# Designing an antibody Fv against a DUF1659 protein

The target is a DUF1659 domain-containing protein from Metabacillus fastidiosus.

Target sequence: MPVKKSLMTRSLVLLKNEGIDENGKSVLKRYTYPHINEGATNDSLFAAGNALASLYKGTTPAINTLDNSLLYQ

Starting heavy and light chains, each numbered sequentially: VH: EVQLLESGGGLVQPGGSLRLSCAASGFTILDAIMSWVRQAPGKGLEWVSTIISVVNQKYDAESVKGRFTISRDNSKNTLYLQMNSLRAEDTAVYYCAKLIYFSVGGRTTNFLDPWGQGTLVTVSS VL: QSALTQPRSVSGSPGQSVTISCTGTRSDIGGYNSVSWYQQHPGKAPKVIIYDVSKRHSGVPDRFSGSKSGNTASLTISGLQAEDEADYYCSAREKIRRLFGGGTKVTVL

Structure prediction before any mutation:
């Protein structure tokens, strides 16, 4: 039987550069919003990510999803 | 056809509570950023509250923080505003509106479209 | 407290131009290009006419134009018509807060 994949959980994740530390290295902050309904569109998640980014200092973040999926037959 | 229809306004005494509803059609509230905006009689517009529906993140104006709660029910495609500890200065027409928000090349677009017709809340002894 | 400042009223005769100013700060109008303008006829809900400082919303006549200089946005209505008599609100964002101007009543003489 072919192997199937089922999405179990999804989170929206923002990676935002929030400046330089005392050693000159970038400070990256991770903001995670769990329990994303699987019916949510990519466009709505991208819009939500950009709206949320306006609340945090630093540059425009990378807007990612973190998906946990089950493989089964 | 995108439409918003508010309901639940009425007369309430100071200290009372009221729940406003905003039924949406033509789009899915889960995919939207929604706001409540109010207008006291003869006065200007005042932002009240915003929800980013997909992540259930909520933001309130300082004047209503702790007293008002924005929420939504995705199965009913409906936005709510729970208003507690009402004061005379909360008397206004309450509008729900959809926030159009996107970023392209570092430029951010955001504006309210559409608006509902409004529902009147009167807080009076 | 960081409300946007608009004149209380402006007036003009049919065919003339009127300009409504909207003054804020660097943290709202000055720092962003997301100023929007809303028209409200008596007894009606507001509707957006201009967004992103100068872009007309769908169906808005080209006699409506917007601009910005420094911390001041402007709405100009050229070729003024009777149906332009309404209240006009500017709006800008300060972080998550949405700010509105106090509104300007446009009267067509």
């Amino acid at each position: 039987m072919p192997v199937k994949k089922s999405l179990m959980t999804r989170s929206l994740v923002l990676l935002k550069n929030e400046g330089i530390d005392e050693n000159g290295k970038s400070v990256l902050k991770r903001y995670t919003y769990p329990h994303i309904n699987e019916g949510a569109t990519n466009d709505s998640l991208f819009a939500a990510g950009n709206a949320l980014a306006s609340l945090y200092k630093g540059t425009t973040p990378a807007i990612n999803t973190l998906d946990n999926s089950l493989l089964y037959q | 056809e995108v439409q918003l229809l508010e309901s639940g306004g009425g007369l309430v005494q100071p200290g009372g509570s009221l729940r406003l509803s905003c039924a949406a059609s033509g789009f899915t509230i889960l995919d939207a950023i929604m706001s409540w905006v109010r207008q006291a009689p003869g006065k200007g517009l005042e932002w009240v509250s915003t929800i980013i529906s997909v992540v259930n993140q909520k933001y309130d104006a300082e004047s209503v923080k702790g007293r008002f709660t924005i929420s939504r029910d995705n199965s009913k495609n409906t936005l709510y505003l729970q208003m507690n500890s009402l004061r005379a200065e909360d008397t206004a027409v309450y509008y729900c509106a959809k926030l159009i928000y996107f970023s392209v090349g570092g430029r951010t677009t955001n504006f309210l479209d559409p608006w509902g017709q409004g529902t009147l809340v009167t807080v009076s002894s | 407290q960081s409300a946007l400042t608009q004149p209380r009223s402006v007036s003009g005769s049919p065919g003339q131009s009127v300009t409504i100013s909207c003054t804020g700060t660097r943290s709202d109008i000055g720092g962003y290009n997301s100023v929007s303008w809303y028209q409200q006829h008596p007894g009606k809900a507001p509707k957006v006419i201009i967004y992103d400082v100068s872009k007309r919303h769908s169906g808005v006549p080209d006699r409506f134009s917007g601009s910005k200089s420094g911390n001041t946005a402007s709405l100009t209505i050229s070729g003024l018509q009777a149906e332009d008599e309404a209240d006009y609100y500017c709006s800008a964002r300060e972080k998550i807060r949405r700010l509105f101007g106090g509104g300007t009543k446009v009267t067509v003489l």

All structures here are computer models, and every effect on binding is predicted from them rather than measured.

## Candidate 1

Q: True or false: heavy T108S, in CDR-H3, would boost predicted affinity.

A: False; it stays about level. Neither threonine nor serine touches the target consistently, so the lost methyl group probably matters little. The starting design remains the running best.

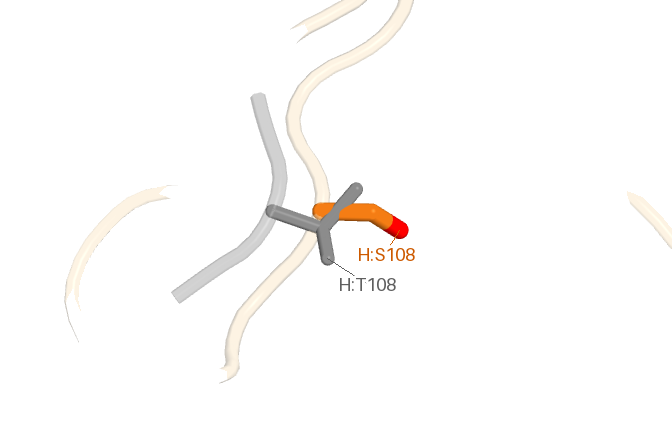
Heavy T108S, with the old side chain grey and the new one orange; target residues, blue in these close-ups, are too distant to appear. Throughout, dashed lines are the polar contacts of just the one model drawn; the text goes by what most predictions agree on, which may be fewer bonds.

## Candidate 2

Q: Where does light R93Y, in CDR-L3, land relative to the running best?

A: On par in predicted binding, and it is not kept. Arginine hydrogen-bonds to target S54, whereas tyrosine only grazes target A51 and S54. That bond appears dispensable.

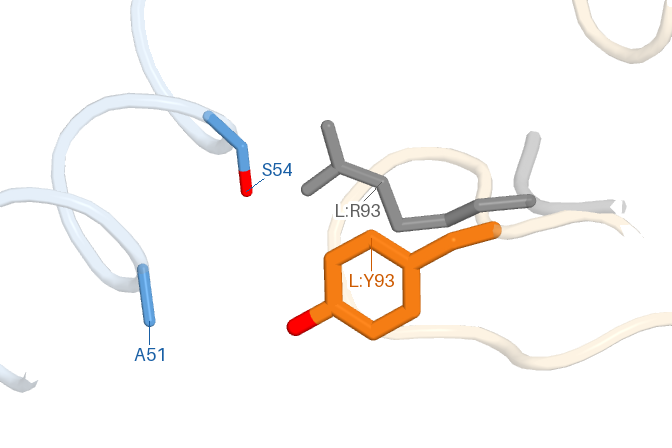
Light R93Y beside target A51 and S54.

## Candidate 3

Q: Which direction does predicted affinity move with heavy D31N, in CDR-H1?

A: Upward, making this the running best. Aspartate contacts and hydrogen-bonds to target S44. Asparagine preserves this, rests against target T41 and adds hydrogen bonds to the backbone of target loop residues G39 and T41. Its amide can donate hydrogen bonds as well as accept them, which probably suits this loop better than a carboxylate.

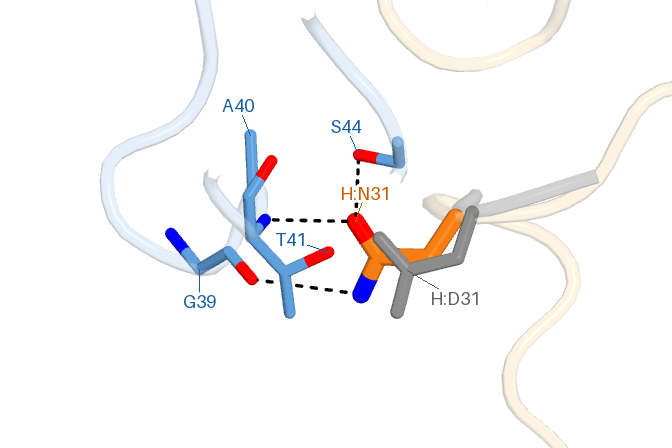
Heavy D31N with target G39, A40, T41 and S44.

## Candidate 4

Q: How is the computed thermodynamic favourability of binding affected by heavy Y101F, in CDR-H3?

A: It is essentially unaffected, so tyrosine stays. Tyrosine lies against A47, N50 and A51 on the target helix, and phenylalanine retains N50 and A51. The hydroxyl seems to add little.

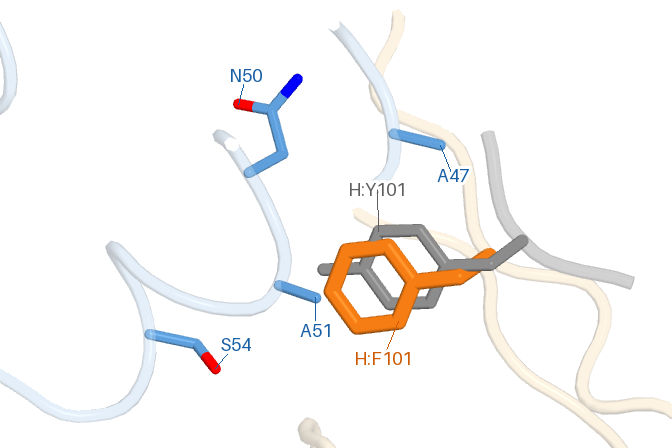
Heavy Y101F with target A47, N50, A51 and S54.

## Candidate 5

Q: True or false: heavy Y101W with light H57F, in CDR-L2, would raise predicted affinity.

A: True, and both swaps enter the running best. Tryptophan keeps tyrosine's contacts and extends to target S54. Heavy S103 gains a hydrogen bond to target N50, and light I96 meets target A51. Light position 57 has no persistent contact before or after, so the broader ring is the likelier cause, though neither swap is tested alone.

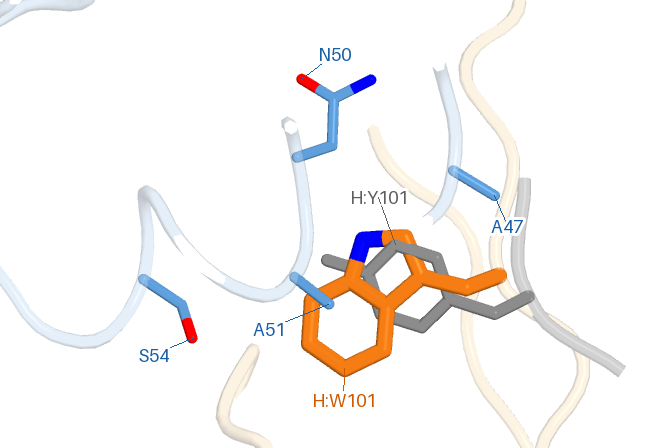
Heavy Y101W with target A47, N50, A51 and S54.

## Candidate 6

Q: Where does heavy N31W land relative to the running best?

A: Far below it in predicted binding, so asparagine stays. The complex cannot be modelled reliably, leaving the new contacts unknown. A bulky indole probably cannot reproduce asparagine's hydrogen bonds to target G39, T41 and S44.

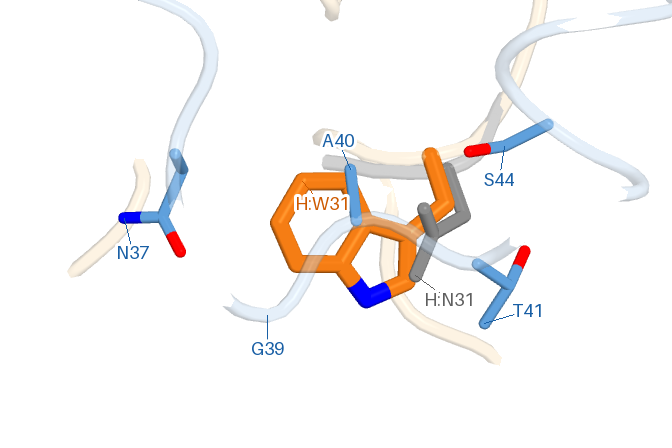
Heavy N31W near target N37, G39, A40, T41 and S44.

## Candidate 7

Q: Which way does predicted affinity move with heavy Q57E, in CDR-H2, plus light R93Y?

A: It stays roughly put, and neither is kept. Glutamate, similar in shape to glutamine, sits against the same target Y33 and L52. Light R93 has no lasting contact in this running best, while tyrosine reaches target S54. Light K95 gains target L55, but heavy S103 loses its bond to target N50, so small changes may cancel.

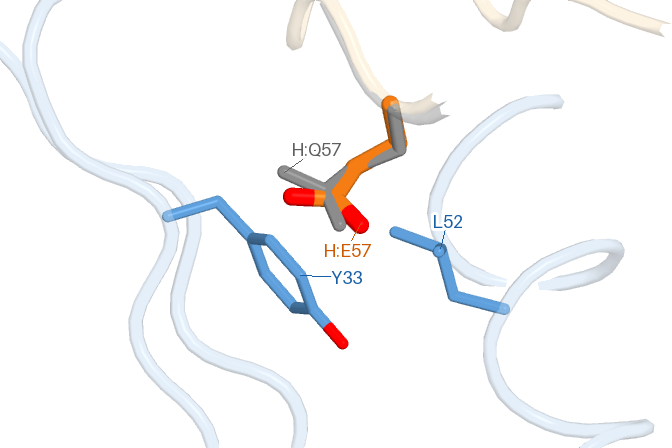
Heavy Q57E with target Y33 and L52.

## Candidate 8

Q: What does heavy V54W, in CDR-H2, do to the computed favourability of binding?

A: It drops sharply, and the swap is rejected. Valine nestles against target A40 and L45, where loop meets helix. Tryptophan yields no dependable model, plausibly because it is too large for that corner.

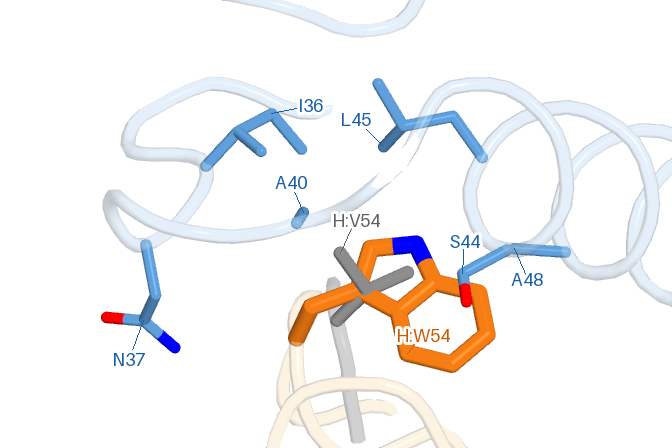
Heavy V54W among target I36, N37, A40, S44, L45 and A48.

## Candidate 9

Q: True or false: heavy I33F, in CDR-H1, with heavy Y59F, in CDR-H2, would strengthen predicted binding.

A: True, and the pair joins the running best. Isoleucine only brushes target A47 and A51, while phenylalanine covers both and A48. Small alanines plausibly leave room for a flat ring. Heavy position 59 touches target L55 with or without its hydroxyl.

Heavy N31, V54 and V55 gain target A40, S44 and A48, respectively. Heavy W101 loses packing against target N50 and S54, and heavy S103 its bond to N50. The contacts point to heavy F33, but the two swaps are not separated.

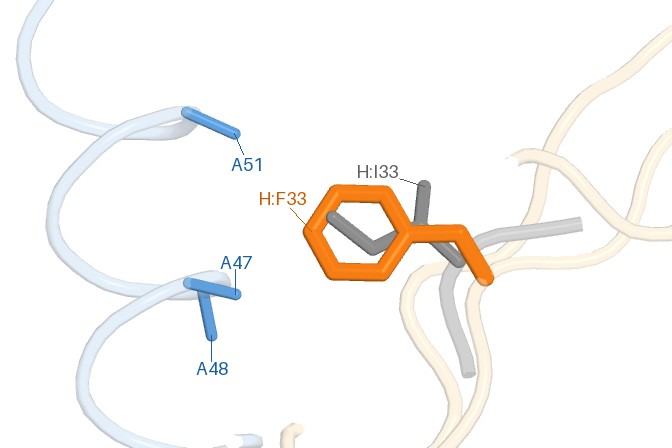
Heavy I33F with target A47, A48 and A51.

## Candidate 10

Q: Where does heavy K58I, in CDR-H2, with light R93Y land relative to the running best?

A: About level in predicted binding, so neither is retained. Neither residue at heavy 58 engages the target steadily. Light R93 hydrogen-bonds to target S54 in this running best, whereas tyrosine skims target A51 and S54, and light K95 loses S54 too. These contacts again seem expendable.

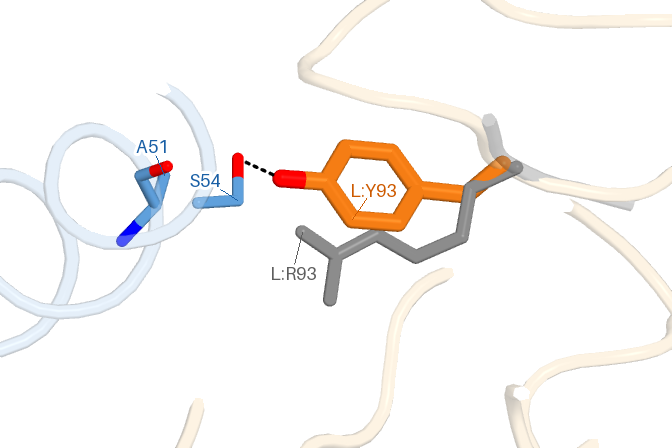
Light R93Y beside target A51 and S54.

## Candidate 11

Q: Which direction does predicted affinity move with heavy N31T and light K95Y, in CDR-L3?

A: Steeply downward, and both are dropped. Threonine keeps only a contact with target S44, giving up asparagine's hydrogen bonds. Light position 95 touches target S54 either way. Heavy V55 also loses target Y33, and light I96 loses target L55. The missing bonds are a likely cause, though not an isolated one.

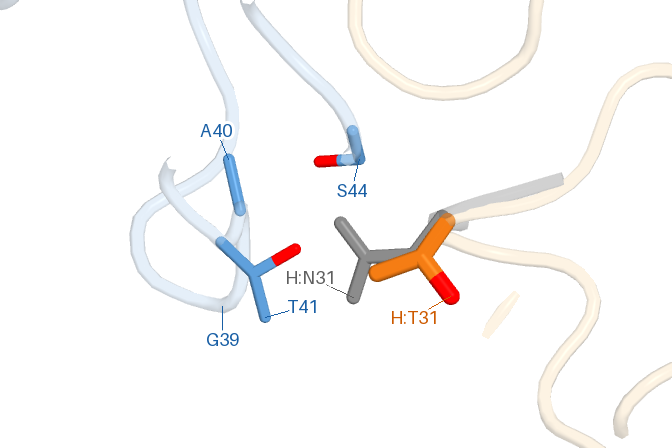
Heavy N31T with target G39, A40, T41 and S44.

## Candidate 12

Q: How do heavy N31P and heavy W101I affect the computed favourability of binding?

A: It falls greatly; the running best stands. No trustworthy arrangement emerges. Proline cannot make asparagine's side-chain hydrogen bonds. Isoleucine lacks the ring with which tryptophan covers target A47 and A51 and now hydrogen-bonds to N50. Either loss could be responsible.

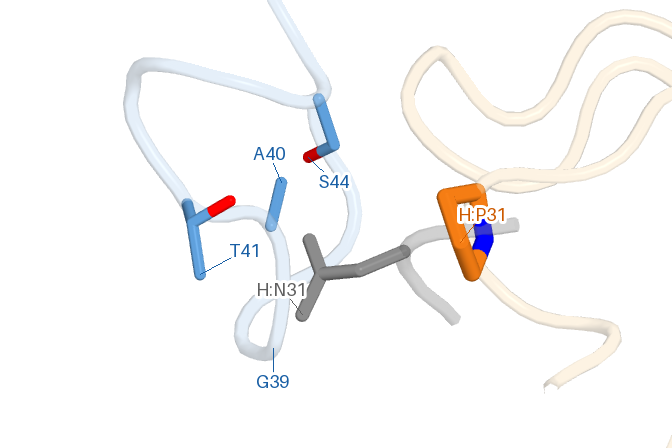
Heavy N31P near target G39, A40, T41 and S44.

## Candidate 13

Q: True or false: heavy N31S with heavy F33W would increase predicted affinity.

A: False; it declines heavily, and both are discarded. The binder's placement is uncertain. Serine may be too short to bridge the target loop and S44, and tryptophan may crowd the alanines that phenylalanine covers.

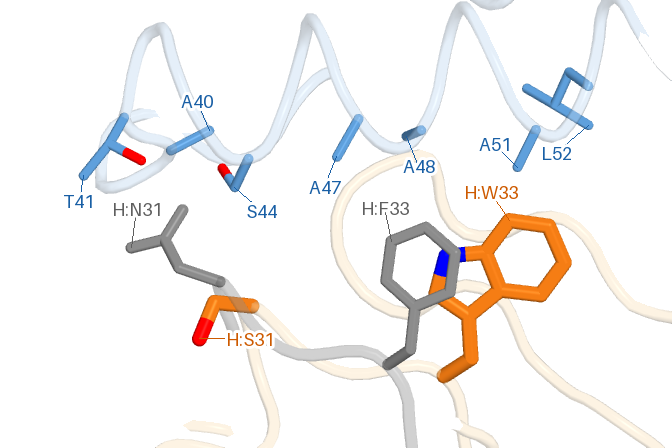
Heavy N31S and F33W near target T41, S44, A47, A48 and A51.

## Candidate 14

Q: Where does heavy F33V with heavy W101V land relative to the running best?

A: Far below it in predicted binding, so both rings stay. Heavy V33 makes no sustained contact, and heavy V101 retains only target A51. Heavy N31 loses target A40, heavy V55 loses target A48, and heavy T108 loses a hydrogen bond to target N50. Valines seem too short to cover this helix face.

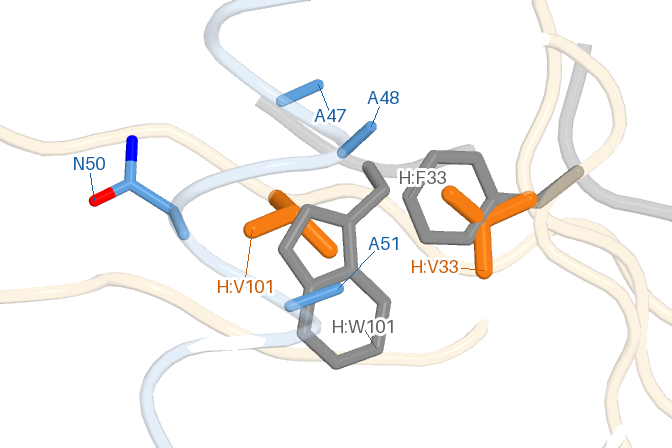
Heavy F33V and W101V with target A47, A48, N50 and A51.

## Candidate 15

Q: Which way does predicted affinity move with heavy I52Y and heavy V55L, both in CDR-H2?

A: Sharply downward, and neither is adopted. Isoleucine fits against target A48 and L52, and valine against target L12, Y33 and A48. The larger pair gives no reliable complex, suggesting that one or both overfill this hydrophobic patch.

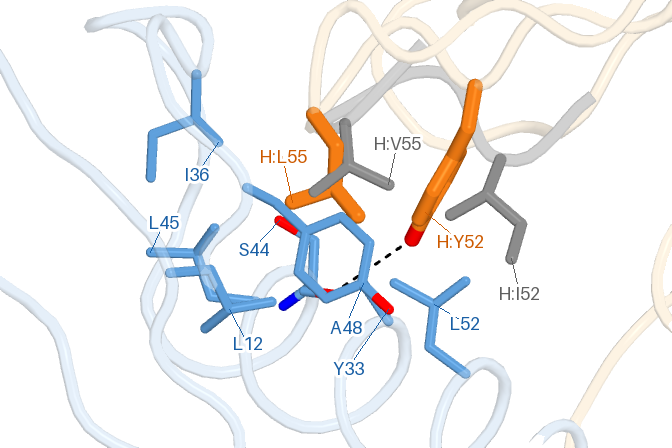
Heavy I52Y and V55L near target L12, Y33, A48 and L52.

## Candidate 16

Q: How is the computed favourability of binding affected by heavy N31K with heavy S103D, in CDR-H3?

A: It goes down substantially, and the pair is set aside. Lysine touches target T41 and S44 without asparagine's hydrogen bonds. At heavy 103, serine's faint contact with target F46 and N50 gives way to a hydrogen bond from aspartate to target S54. Heavy V55 gains target I36, and heavy W101 trades target A47 for L55. Heavy W101 and T108 both lose their bonds to target N50. The new contacts apparently cannot offset the losses.

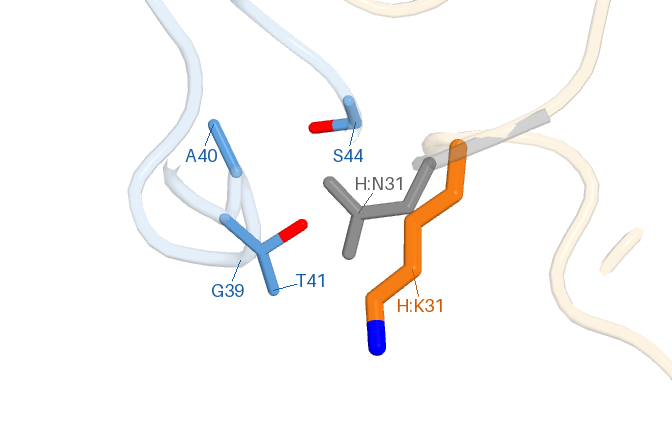
Heavy N31K with target G39, A40, T41 and S44.

## What the target wants

The overall best is candidate 9, carrying heavy D31N, I33F, Y59F and Y101W plus light H57F. It is predicted to bind far better than the start, with a confidently modelled interface.

Final sequences: VH: EVQLLESGGGLVQPGGSLRLSCAASGFTILNAFMSWVRQAPGKGLEWVSTIISVVNQKFDAESVKGRFTISRDNSKNTLYLQMNSLRAEDTAVYYCAKLIWFSVGGRTTNFLDPWGQGTLVTVSS VL: QSALTQPRSVSGSPGQSVTISCTGTRSDIGGYNSVSWYQQHPGKAPKVIIYDVSKRFSGVPDRFSGSKSGNTASLTISGLQAEDEADYYCSAREKIRRLFGGGTKVTVL

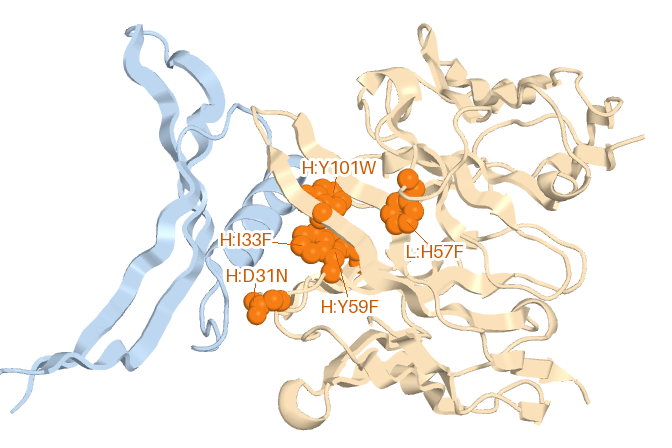
The final complex, with the target pale blue, the binder pale orange and side chains that differ from the start as orange spheres.

The predictions favour asparagine at heavy 31, hydrogen-bonding to target S44 and the backbone of G39 and T41. Aspartate does less well, and every candidate replacing the asparagine fares far worse, although only tryptophan is tried alone.

Over the target helix at A47, A48 and A51, they favour aromatic rings: phenylalanine at heavy 33 and tryptophan at heavy 101, each gained alongside another swap. Around target L12, Y33, L45 and L52, they favour compact, branched hydrophobic residues at heavy 52, 54 and 55. Heavy F59 and light I96 cover target L55, while light 93 and heavy 57 and 58 tolerate the swaps tried.

The models argue against giving up the amide at heavy 31, shrinking both aromatic rings or adding bulk at the hydrophobic contacts of heavy 52, 54 and 55.